Designing an antibody against ribosomal protein uL23

A tyrosine near the end of the target's chain, offering both a flat ring and a hydrogen-bonding hydroxyl, was the landmark of this site. It belonged to uL23, a bacterial protein of the large ribosomal subunit, and the binder was an antibody Fv. Every structure and every effect on binding here was a computer prediction, with nothing measured.

The target sequence was: MRGTLVLLRPVITERSMTETGSGRYTFEVIKDATKQEIAAAVAEAFKVDVVDVNTMTVRGKERRLGRRIGRRPDWKKAIVTIAEGQKIERYFVEGV

The starting antibody was: VH: QVQLVQSGAEVKKPGASVKVSCKASGYTSTFYGDVWVRQAPGQGLEWMGDLKPKNNKIFYSENFKGRVTMTRDTSTSTVYMELSSLRSEDTAVYYCARLELEEFAFSHWGQGTLVTVSS VL: DIQMTQSPSSLSASVGDRVTITCQASQDVLTLLSWYQQKPGKAPKLLIYYTDTLEDGVPSRFSGSGSGQDYTLTISSLQPEDFATYYCLQTLSPPFTFGQGTKLEIK

Predicted complex (target, then binder):
Amino acid sequence: MRGTLVLLRPVITERSMTETGSGRYTFEVIKDATKQEIAAAVAEAFKVDVVDVNTMTVRGKERRLGRRIGRRPDWKKAIVTIAEGQKIERYFVEGV
Amino acid sequence: QVQLVQSGAEVKKPGASVKVSCKASGYTSTFYGDVWVRQAPGQGLEWMGDLKPKNNKIFYSENFKGRVTMTRDTSTSTVYMELSSLRSEDTAVYYCARLELEEFAFSHWGQGTLVTVSS
Amino acid sequence: DIQMTQSPSSLSASVGDRVTITCQASQDVLTLLSWYQQKPGKAPKLLIYYTDTLEDGVPSRFSGSGSGQDYTLTISSLQPEDFATYYCLQTLSPPFTFGQGTKLEIK
């Protein structure tokens, strides 16, 4: 396993912050990451027990690139559910 | 548009305290933290601490060893930073800033408050 | 604590040059990296957040890139008004830490 290298960034939005109250944490991950790799990476990085991982592909947004219109690459989102009674205590998490 | 307006410059003696105010005008639903940053003359930027408005949690820089107190008055939309036991090396411009959730960065800055500590 | 090492500490360049400033973190900052411009006597101004997203009103000659521990600010065609000191900042974890700054001088 590639360890925590599969976690690219936390997804920080009003919705994802609300979901942390229910033990759900959202990340961007590398496109070929498996659910097993994501679970292991989050457990290692944050010292929590992962009980579920849901992944989805998000279509990249259109972007002006000088004189042409381009589209950002598609990216992979993961919603990670941790064991009840646990929480990730990091600044980007609401309530911390 | 958010604007942050700070209290005026202050001259203090060593051992005194200073309390700098920062009044916010304008409101955003993405407001996530009140931040204090200082800059000594000719030096870089130094984070002093921040206060999360939703839960009132405060993170202080260890470099100040408990000399910093941050408070918020929601009725006046004003935050305060008090620095006690002032030393000459505390001479600096003190900035308030606001961390917005959307940018997760110091999106808005006050104009700065010069605090001079001299014997 | 996360240290941010910024380079170069100063540089001189001509109008029209391409300028690159780098910022290296002591650990992965998960792209929670922003860039600020500060002119003498003024508060810093946010240029770029989330590594590569331009703040509204920032000229398109400014761009950012990077991931993990290595981040870059690029000015594609330097203008006279770009004389300033530039700082990176990580906001992954307190203590939030700035790079030491890069003073850009225009010849």
């Amino acid at each position: 396993m590639r360890g925590t290298l599969v976690l690219l960034r936390p997804v920080i939005t009003e919705r994802s912050m609300t979901e942390t109250g229910s033990g759900r944490y959202t990340f961007e991950v590398i496109k070929d990451a498996t659910k097993q790799e994501i679970a292991a990476a989050v457990a290692e990085a944050f010292k929590v027990d992962v009980v579920d991982v849901n992944t989805m592909t998000v279509r990249g947004k259109e972007r002006r690139l000088g004189r042409r219109i381009g589209r950002r690459p598609d990216w992979k989102k993961a919603i990670v559910t941790i064991a009840e009674g646990q929480k990730i205590e990091r600044y980007f998490v609401e309530g911390v | 548009q958010v604007q942050l307006v700070q209290s005026g410059a202050e001259v203090k003696k060593p051992g005194a305290s200073v309390k700098v105010s920062c009044k916010a005008s304008g409101y955003t639903s993405t407001f996530y933290g009140d931040v204090w940053v200082r800059q000594a003359p000719g030096q870089g930027l130094e984070w002093m601490g921040d206060l999360k408005p939703k839960n009132n949690k405060i993170f202080y820089s260890e470099n100040f060893k408990g000399r910093v107190t941050m408070t918020r008055d929601t009725s006046t939309s004003t935050v305060y930073m008090e620095l006690s036991s002032l030393r000459s090396e505390d001479t600096a411009v003190y900035y308030c800033a606001r961390l917005e959730l959307e940018e997760f960065a110091f999106s808005h800055w006050g104009q700065g408050t010069l605090v001079t500590v001299s014997s | 604590d996360i240290q941010m090492t910024q380079s170069p500490s100063s540089l001189s360049a001509s109008v029209g040059d391409r300028v690159t400033i780098t910022c290296q973190a002591s650990q992965d900052v998960l792209t929670l990296l922003s860039w600020y411009q500060q002119k003498p006597g003024k508060a810093p101004k946010l240029l770029i957040y989330y590594t590569d997203t331009l703040e509204d009103g920032v000229p398109s000659r400014f761009s950012g890139s990077g991931s993990g521990q290595d981040y870059t600010l690029t000015i594609s065609s330097l203008q006279p008004e770009d004389f300033a000191t530039y700082y990176c900042l990580q906001t992954l974890s307190p203590p939030f830490t700035f790079g030491q700054g890069t003073k850009l001088e225009i010849k």

Numbering ran sequentially along each chain, following no antibody scheme. In the starting model, loops from both antibody chains surrounded that tyrosine, target Tyr91. Nearby, the target presented a hydrophobic patch of Pro10, Ile12 and Phe92, and a tail carrying the acidic Glu94. Each candidate was built on the current lead, initially the starting antibody, and compared with it.

The first candidate combined heavy-chain V35P with light-chain F96P. The valine had no stable contact with the target, while the phenylalanine, in CDR-L3, lay against target Tyr91. The predicted verdict was beneficial, and this became the current lead. Heavy-chain Pro35 stayed out of contact, and light-chain Pro96 still met the tyrosine. That tyrosine lost contact with heavy-chain Tyr32 but gained packing from light-chain Thr91 and a backbone hydrogen bond with light-chain Leu92. The smaller ring may have let CDR-L3 settle closer, though either proline could have contributed.

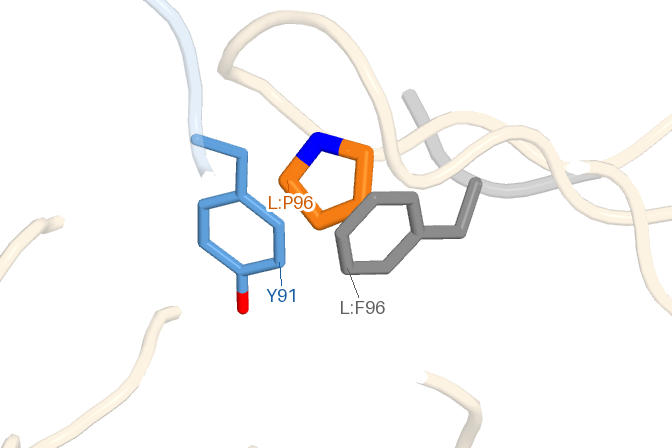
Light-chain F96P beside target Tyr91, with the old side chain gray, the new one orange and the target blue. Only one of the repeated predictions is pictured each time, with dashes for its possible hydrogen bonds; the discussion ignores those that don't recur across predictions.

Next came heavy-chain F104R in CDR-H3 and light-chain P94R in CDR-L3. The phenylalanine had touched target Ile12, Tyr91 and Phe92, and the proline target Arg90 and Tyr91. The computed binding outlook was positive, and both changes were carried forward. Heavy-chain Arg104 still packed against target Ile12 and Phe92, and now hydrogen-bonded to the target backbone at Tyr91, Phe92 and Glu94. Light-chain Arg94 rested on target Tyr91 and formed a salt bridge with target Glu94. Arginine probably suited this region because its long stem could pack while its charged tip reached oxygen atoms.

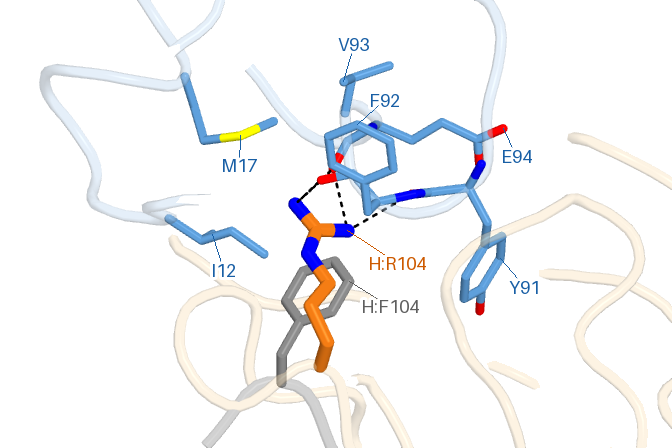
Heavy-chain F104R among target Ile12, Met17 and Tyr91 through Glu94.

Light-chain L30M and P96M replaced a CDR-L1 leucine lying on target Leu7 and Pro10, and the proline beside target Tyr91. The modelled outcome was a greatly destabilized complex, and the current lead stood. No reliable pose emerged, so contacts could not explain the loss. Flexible methionines may have fitted less well than the more compact originals.

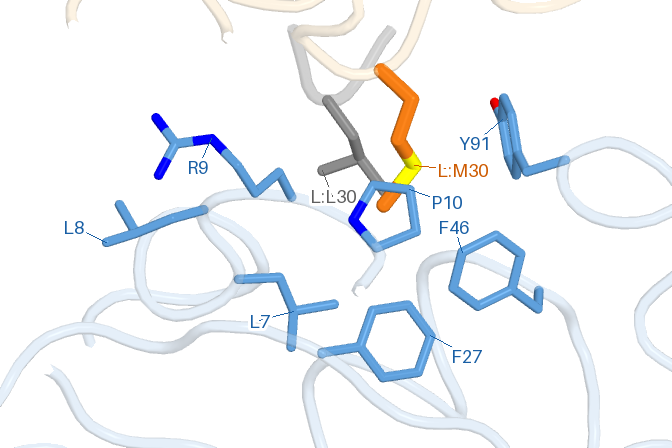
Light-chain L30M with target Leu7 through Pro10, Phe27, Phe46 and Tyr91.

Heavy-chain N55Y was paired with light-chain T91I. The asparagine, in CDR-H2, had hydrogen-bonded to the backbone of target Val96, and the threonine had touched target Tyr91. Owing to these changes, the predicted complex weakened sharply, and neither was kept. The antibody could not be placed with confidence. Both changes enlarged small polar residues, so crowding was one possible cause.

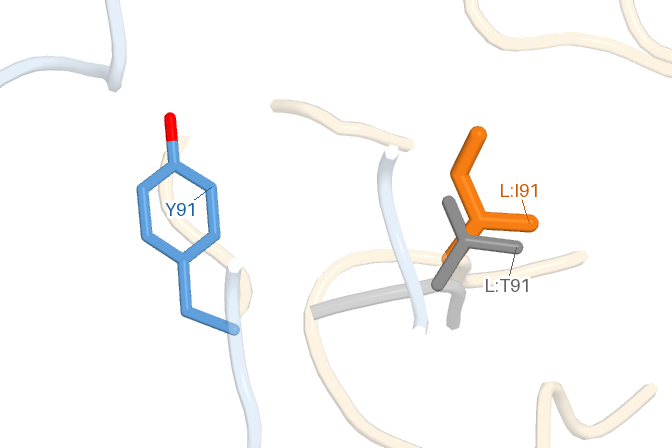
Light-chain T91I beside target Tyr91.

Heavy-chain R104A and light-chain L30A shortened the arginine that gripped the target backbone and the leucine over target Leu7 and Pro10. This candidate was predicted to be strongly detrimental and was dropped. Heavy-chain Ala104 only grazed target Phe92, and light-chain Ala30 only brushed target Leu8 through Pro10. Methyl groups were presumably too short to replace the lost packing and hydrogen bonds.

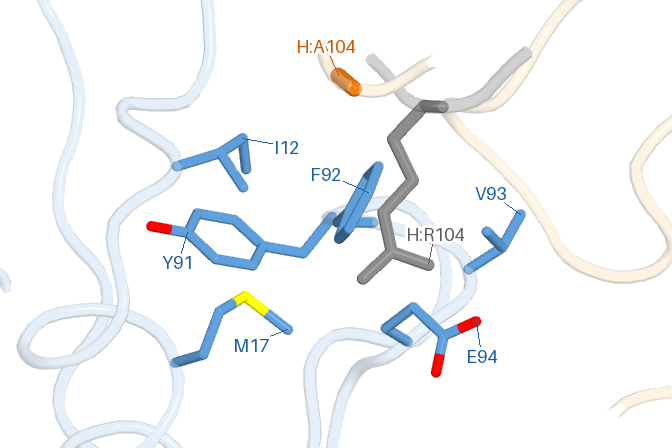
Heavy-chain R104A among target Ile12, Met17 and Tyr91 through Glu94.

Heavy-chain K52P came with light-chain P96G. The lysine, in CDR-H2, had formed a salt bridge with target Glu94 and touched target Gly95, while the proline had met target Tyr91. The computed outlook was strongly negative, leaving the current lead in place. Neither new residue held a contact, and heavy-chain Asp50 lost its hydrogen bond to the tyrosine. Together, the changes appeared to dismantle part of its pocket.

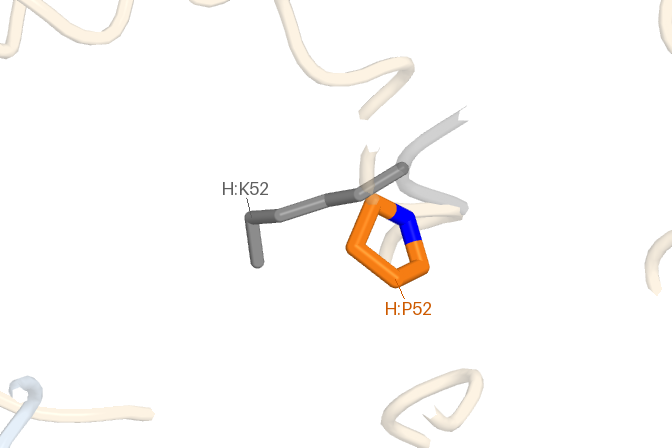
Heavy-chain K52P, with the old binder laid onto the new pose and no target residue near enough to draw.

Another candidate joined heavy-chain R104S to light-chain L32H. Both old residues had covered target Ile12 and Phe92, and the CDR-L1 leucine also reached target Pro10. The predicted outcome was severe destabilization, and the pair was discarded. There was no trustworthy pose to inspect, but serine lacked arginine's reach, and histidine was plausibly too polar for that patch.

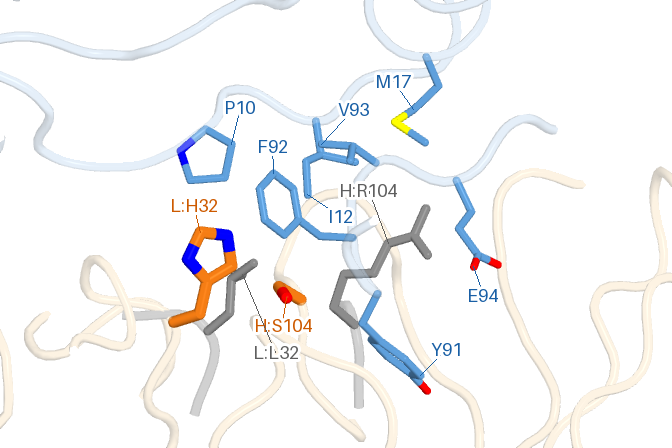
Heavy-chain R104S and light-chain L32H with target Pro10, Ile12, Met17 and Tyr91 through Glu94.

Heavy-chain K52F and light-chain L92F replaced the lysine paired with target Glu94 and a CDR-L3 leucine resting on target Phe92. With these changes the modelled complex strengthened, and this became the current lead. Heavy-chain Phe52 lay against target Tyr91, Glu94 and Gly95, while heavy-chain Lys57 took over the salt bridge. Light-chain Phe92 preserved the leucine's packing and backbone hydrogen bonds and extended to target Phe46 and Arg90. The broad rings probably filled the interface more fully, although their contributions could not be separated.

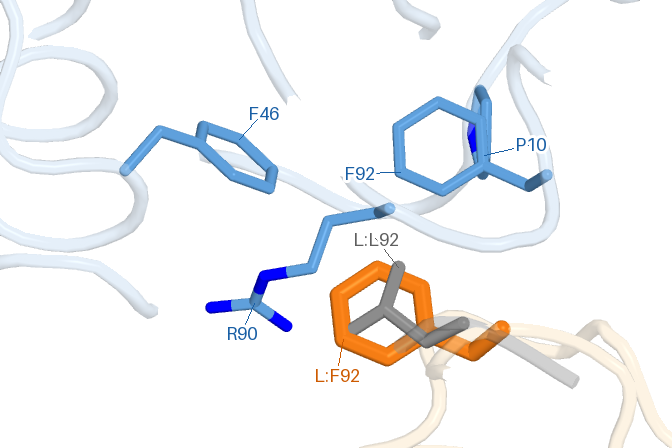
Light-chain L92F among target Pro10, Phe46, Arg90 and Phe92.

Heavy-chain D50G and light-chain L32D followed. The CDR-H2 aspartate had hydrogen-bonded to target Tyr91, and the leucine had covered target Pro10, Ile12 and Phe92. The computed verdict was highly detrimental, so neither was retained. The pose was too uncertain to read, but losing a hydrogen bond and putting a charge against a hydrophobic surface were both plausible costs.

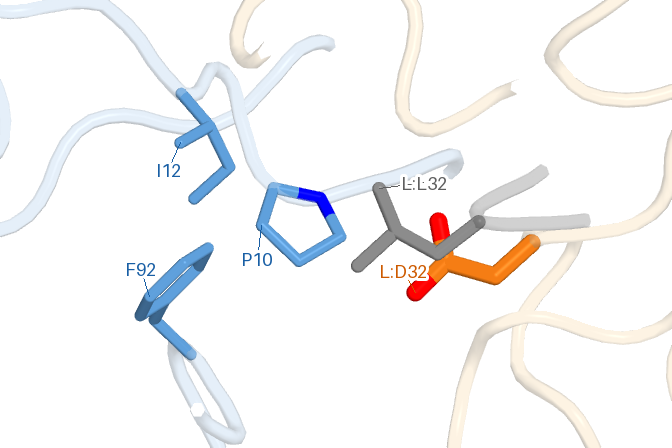
Light-chain L32D beside target Pro10, Ile12 and Phe92.

Light-chain L54N and T91D altered a CDR-L2 leucine with no lasting target contact and the threonine against target Tyr91. The predicted binding outlook was much poorer, and the current lead stayed. The pose shifted, neither new residue engaged the target, and heavy-chain Asp50 and Phe52 both let go of the tyrosine. A charge beside its ring seemed the likelier cause, though it was not tested alone.

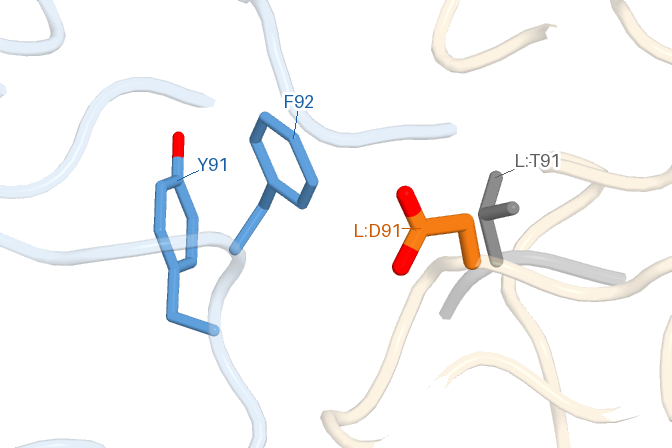
Light-chain T91D with target Tyr91 and Phe92.

Heavy-chain N55D was tried with light-chain S93G. The asparagine now hydrogen-bonded to target Glu94 and touched target Gly95, whereas the serine only skimmed target Arg90 and Tyr91. The modelled outcome left the complex about as stable as before, and the changes were not adopted. Heavy-chain Asp55 touched target Val96 but sat near the like charge of target Glu94, which lost its salt bridge to heavy-chain Lys57. The glycine remained peripheral. The contacts did not explain why these losses cost so little.

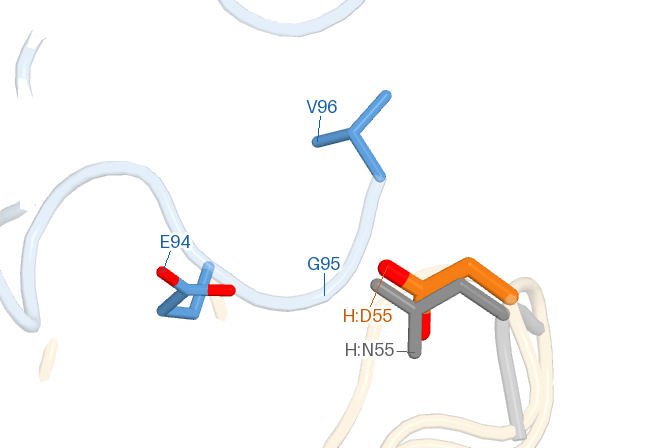
Heavy-chain N55D beside target Glu94, Gly95 and Val96.

Heavy-chain F52Y and light-chain S93D changed the ring lying on target Tyr91, Glu94 and Gly95, along with that same peripheral serine. Owing to this pair, the predicted complex weakened greatly, and it was set aside. Light-chain Asp93 gained a salt bridge with target Arg90, but heavy-chain Tyr52 retained only target Gly95. The added hydroxyl may have displaced the ring, or the new bridge may have pulled the interface askew.

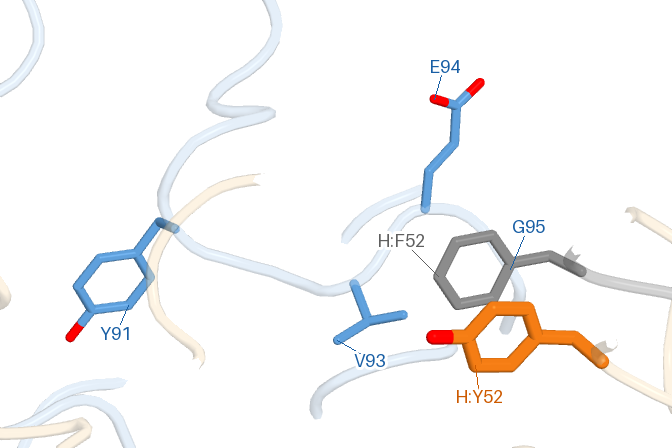
Heavy-chain F52Y with target Tyr91, Val93, Glu94 and Gly95.

Heavy-chain F52L and light-chain L54G again replaced the ring beside target Tyr91, this time with the noncontacting CDR-L2 leucine. The predicted verdict was detrimental, and the current lead held. Heavy-chain Leu52 kept target Glu94 and Gly95 but missed the tyrosine, suggesting that the ring's reach mattered. The glycine made no contact, though it could have loosened its own loop.

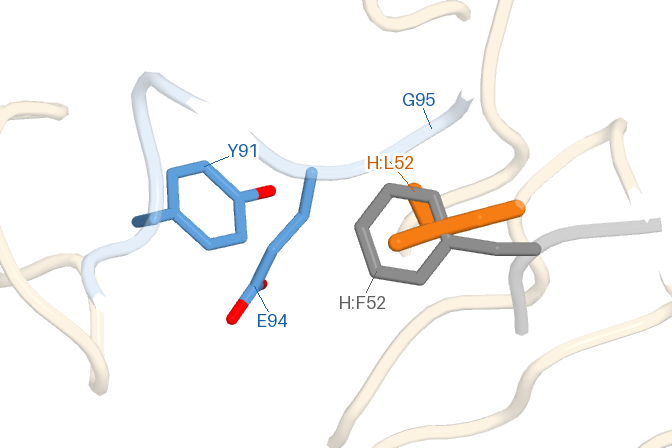
Heavy-chain F52L beside target Tyr91, Glu94 and Gly95.

Light-chain T31Q and L32I changed neighbors in CDR-L1, the threonine touching target Arg9 and the leucine spanning target Pro10, Ile12 and Phe92. The computed outlook was roughly neutral, so the current lead remained. The glutamine still met target Arg9, while the isoleucine kept only target Pro10. Staying hydrophobic may have mattered more here than preserving every contact.

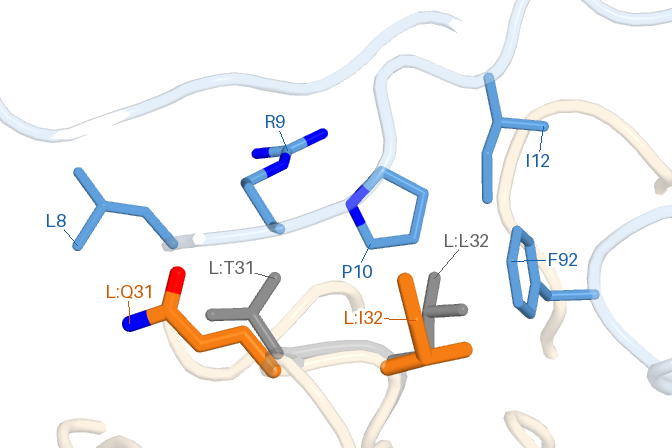
Light-chain L32I and T31Q with target Leu8, Arg9, Pro10, Ile12 and Phe92.

Light-chain T91M and F92W enlarged the threonine on target Tyr91 and the phenylalanine on target Phe46, Arg90 and Phe92. The predicted outcome was a far less stable complex, and the candidate was rejected. Both residues kept their packing partners, and the tryptophan added target Pro10, but the backbone hydrogen bonds to target Tyr91 and Phe92 disappeared. The extra bulk probably pushed the two backbones out of alignment.

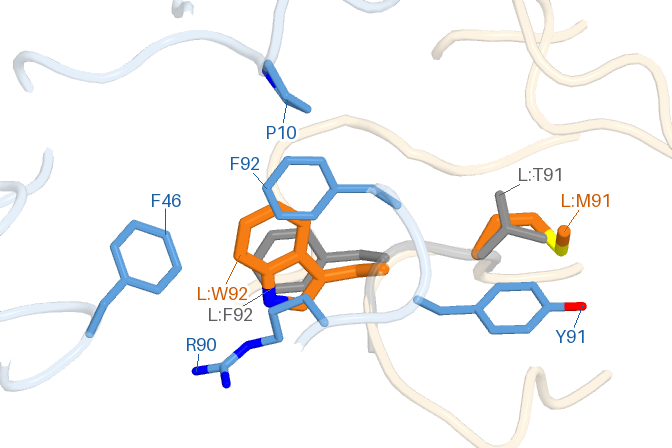
Light-chain F92W and T91M among target Pro10, Phe46, Arg90, Tyr91 and Phe92.

The best design overall carried heavy-chain V35P, K52F and F104R with light-chain L92F, P94R and F96P. Its interface was modelled confidently, and its predicted binding was far better than that of the starting antibody.

Its sequence was: VH: QVQLVQSGAEVKKPGASVKVSCKASGYTSTFYGDPWVRQAPGQGLEWMGDLFPKNNKIFYSENFKGRVTMTRDTSTSTVYMELSSLRSEDTAVYYCARLELEERAFSHWGQGTLVTVSS VL: DIQMTQSPSSLSASVGDRVTITCQASQDVLTLLSWYQQKPGKAPKLLIYYTDTLEDGVPSRFSGSGSGQDYTLTISSLQPEDFATYYCLQTFSRPPTFGQGTKLEIK

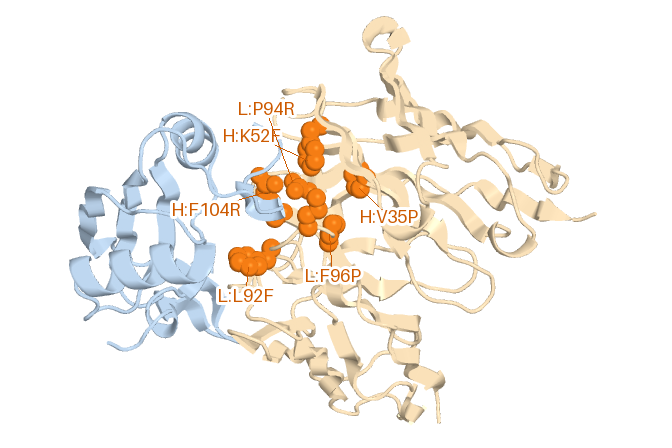
The whole final complex, with the target pale blue, the binder pale orange and side chains that differ from the start as orange spheres.

Because the changes came in pairs, the lessons for single positions remained inferences. The predictions favored a snug pocket for target Tyr91, built from a hydrogen-bonding aspartate at heavy-chain 50, phenylalanine at heavy-chain 52, a small threonine at light-chain 91 and proline at light-chain 96. They favored holding the adjacent target backbone through arginine at heavy-chain 104 and the main chain of light-chain 92, where phenylalanine also added packing. Target Glu94 was best served by positive partners at light-chain 94 and heavy-chain 57, and the patch around target Pro10 by branched hydrophobic residues at light-chain 30 and 32.

The predictions disfavored candidates that shortened heavy-chain 104, removed the aspartate at heavy-chain 50, replaced the phenylalanine at heavy-chain 52, or swapped out light-chain Leu30 or Pro96. They also went against polarity at light-chain 32, bulk or charge at light-chain 91, and extra packing at light-chain 92 that came at the expense of backbone hydrogen bonds.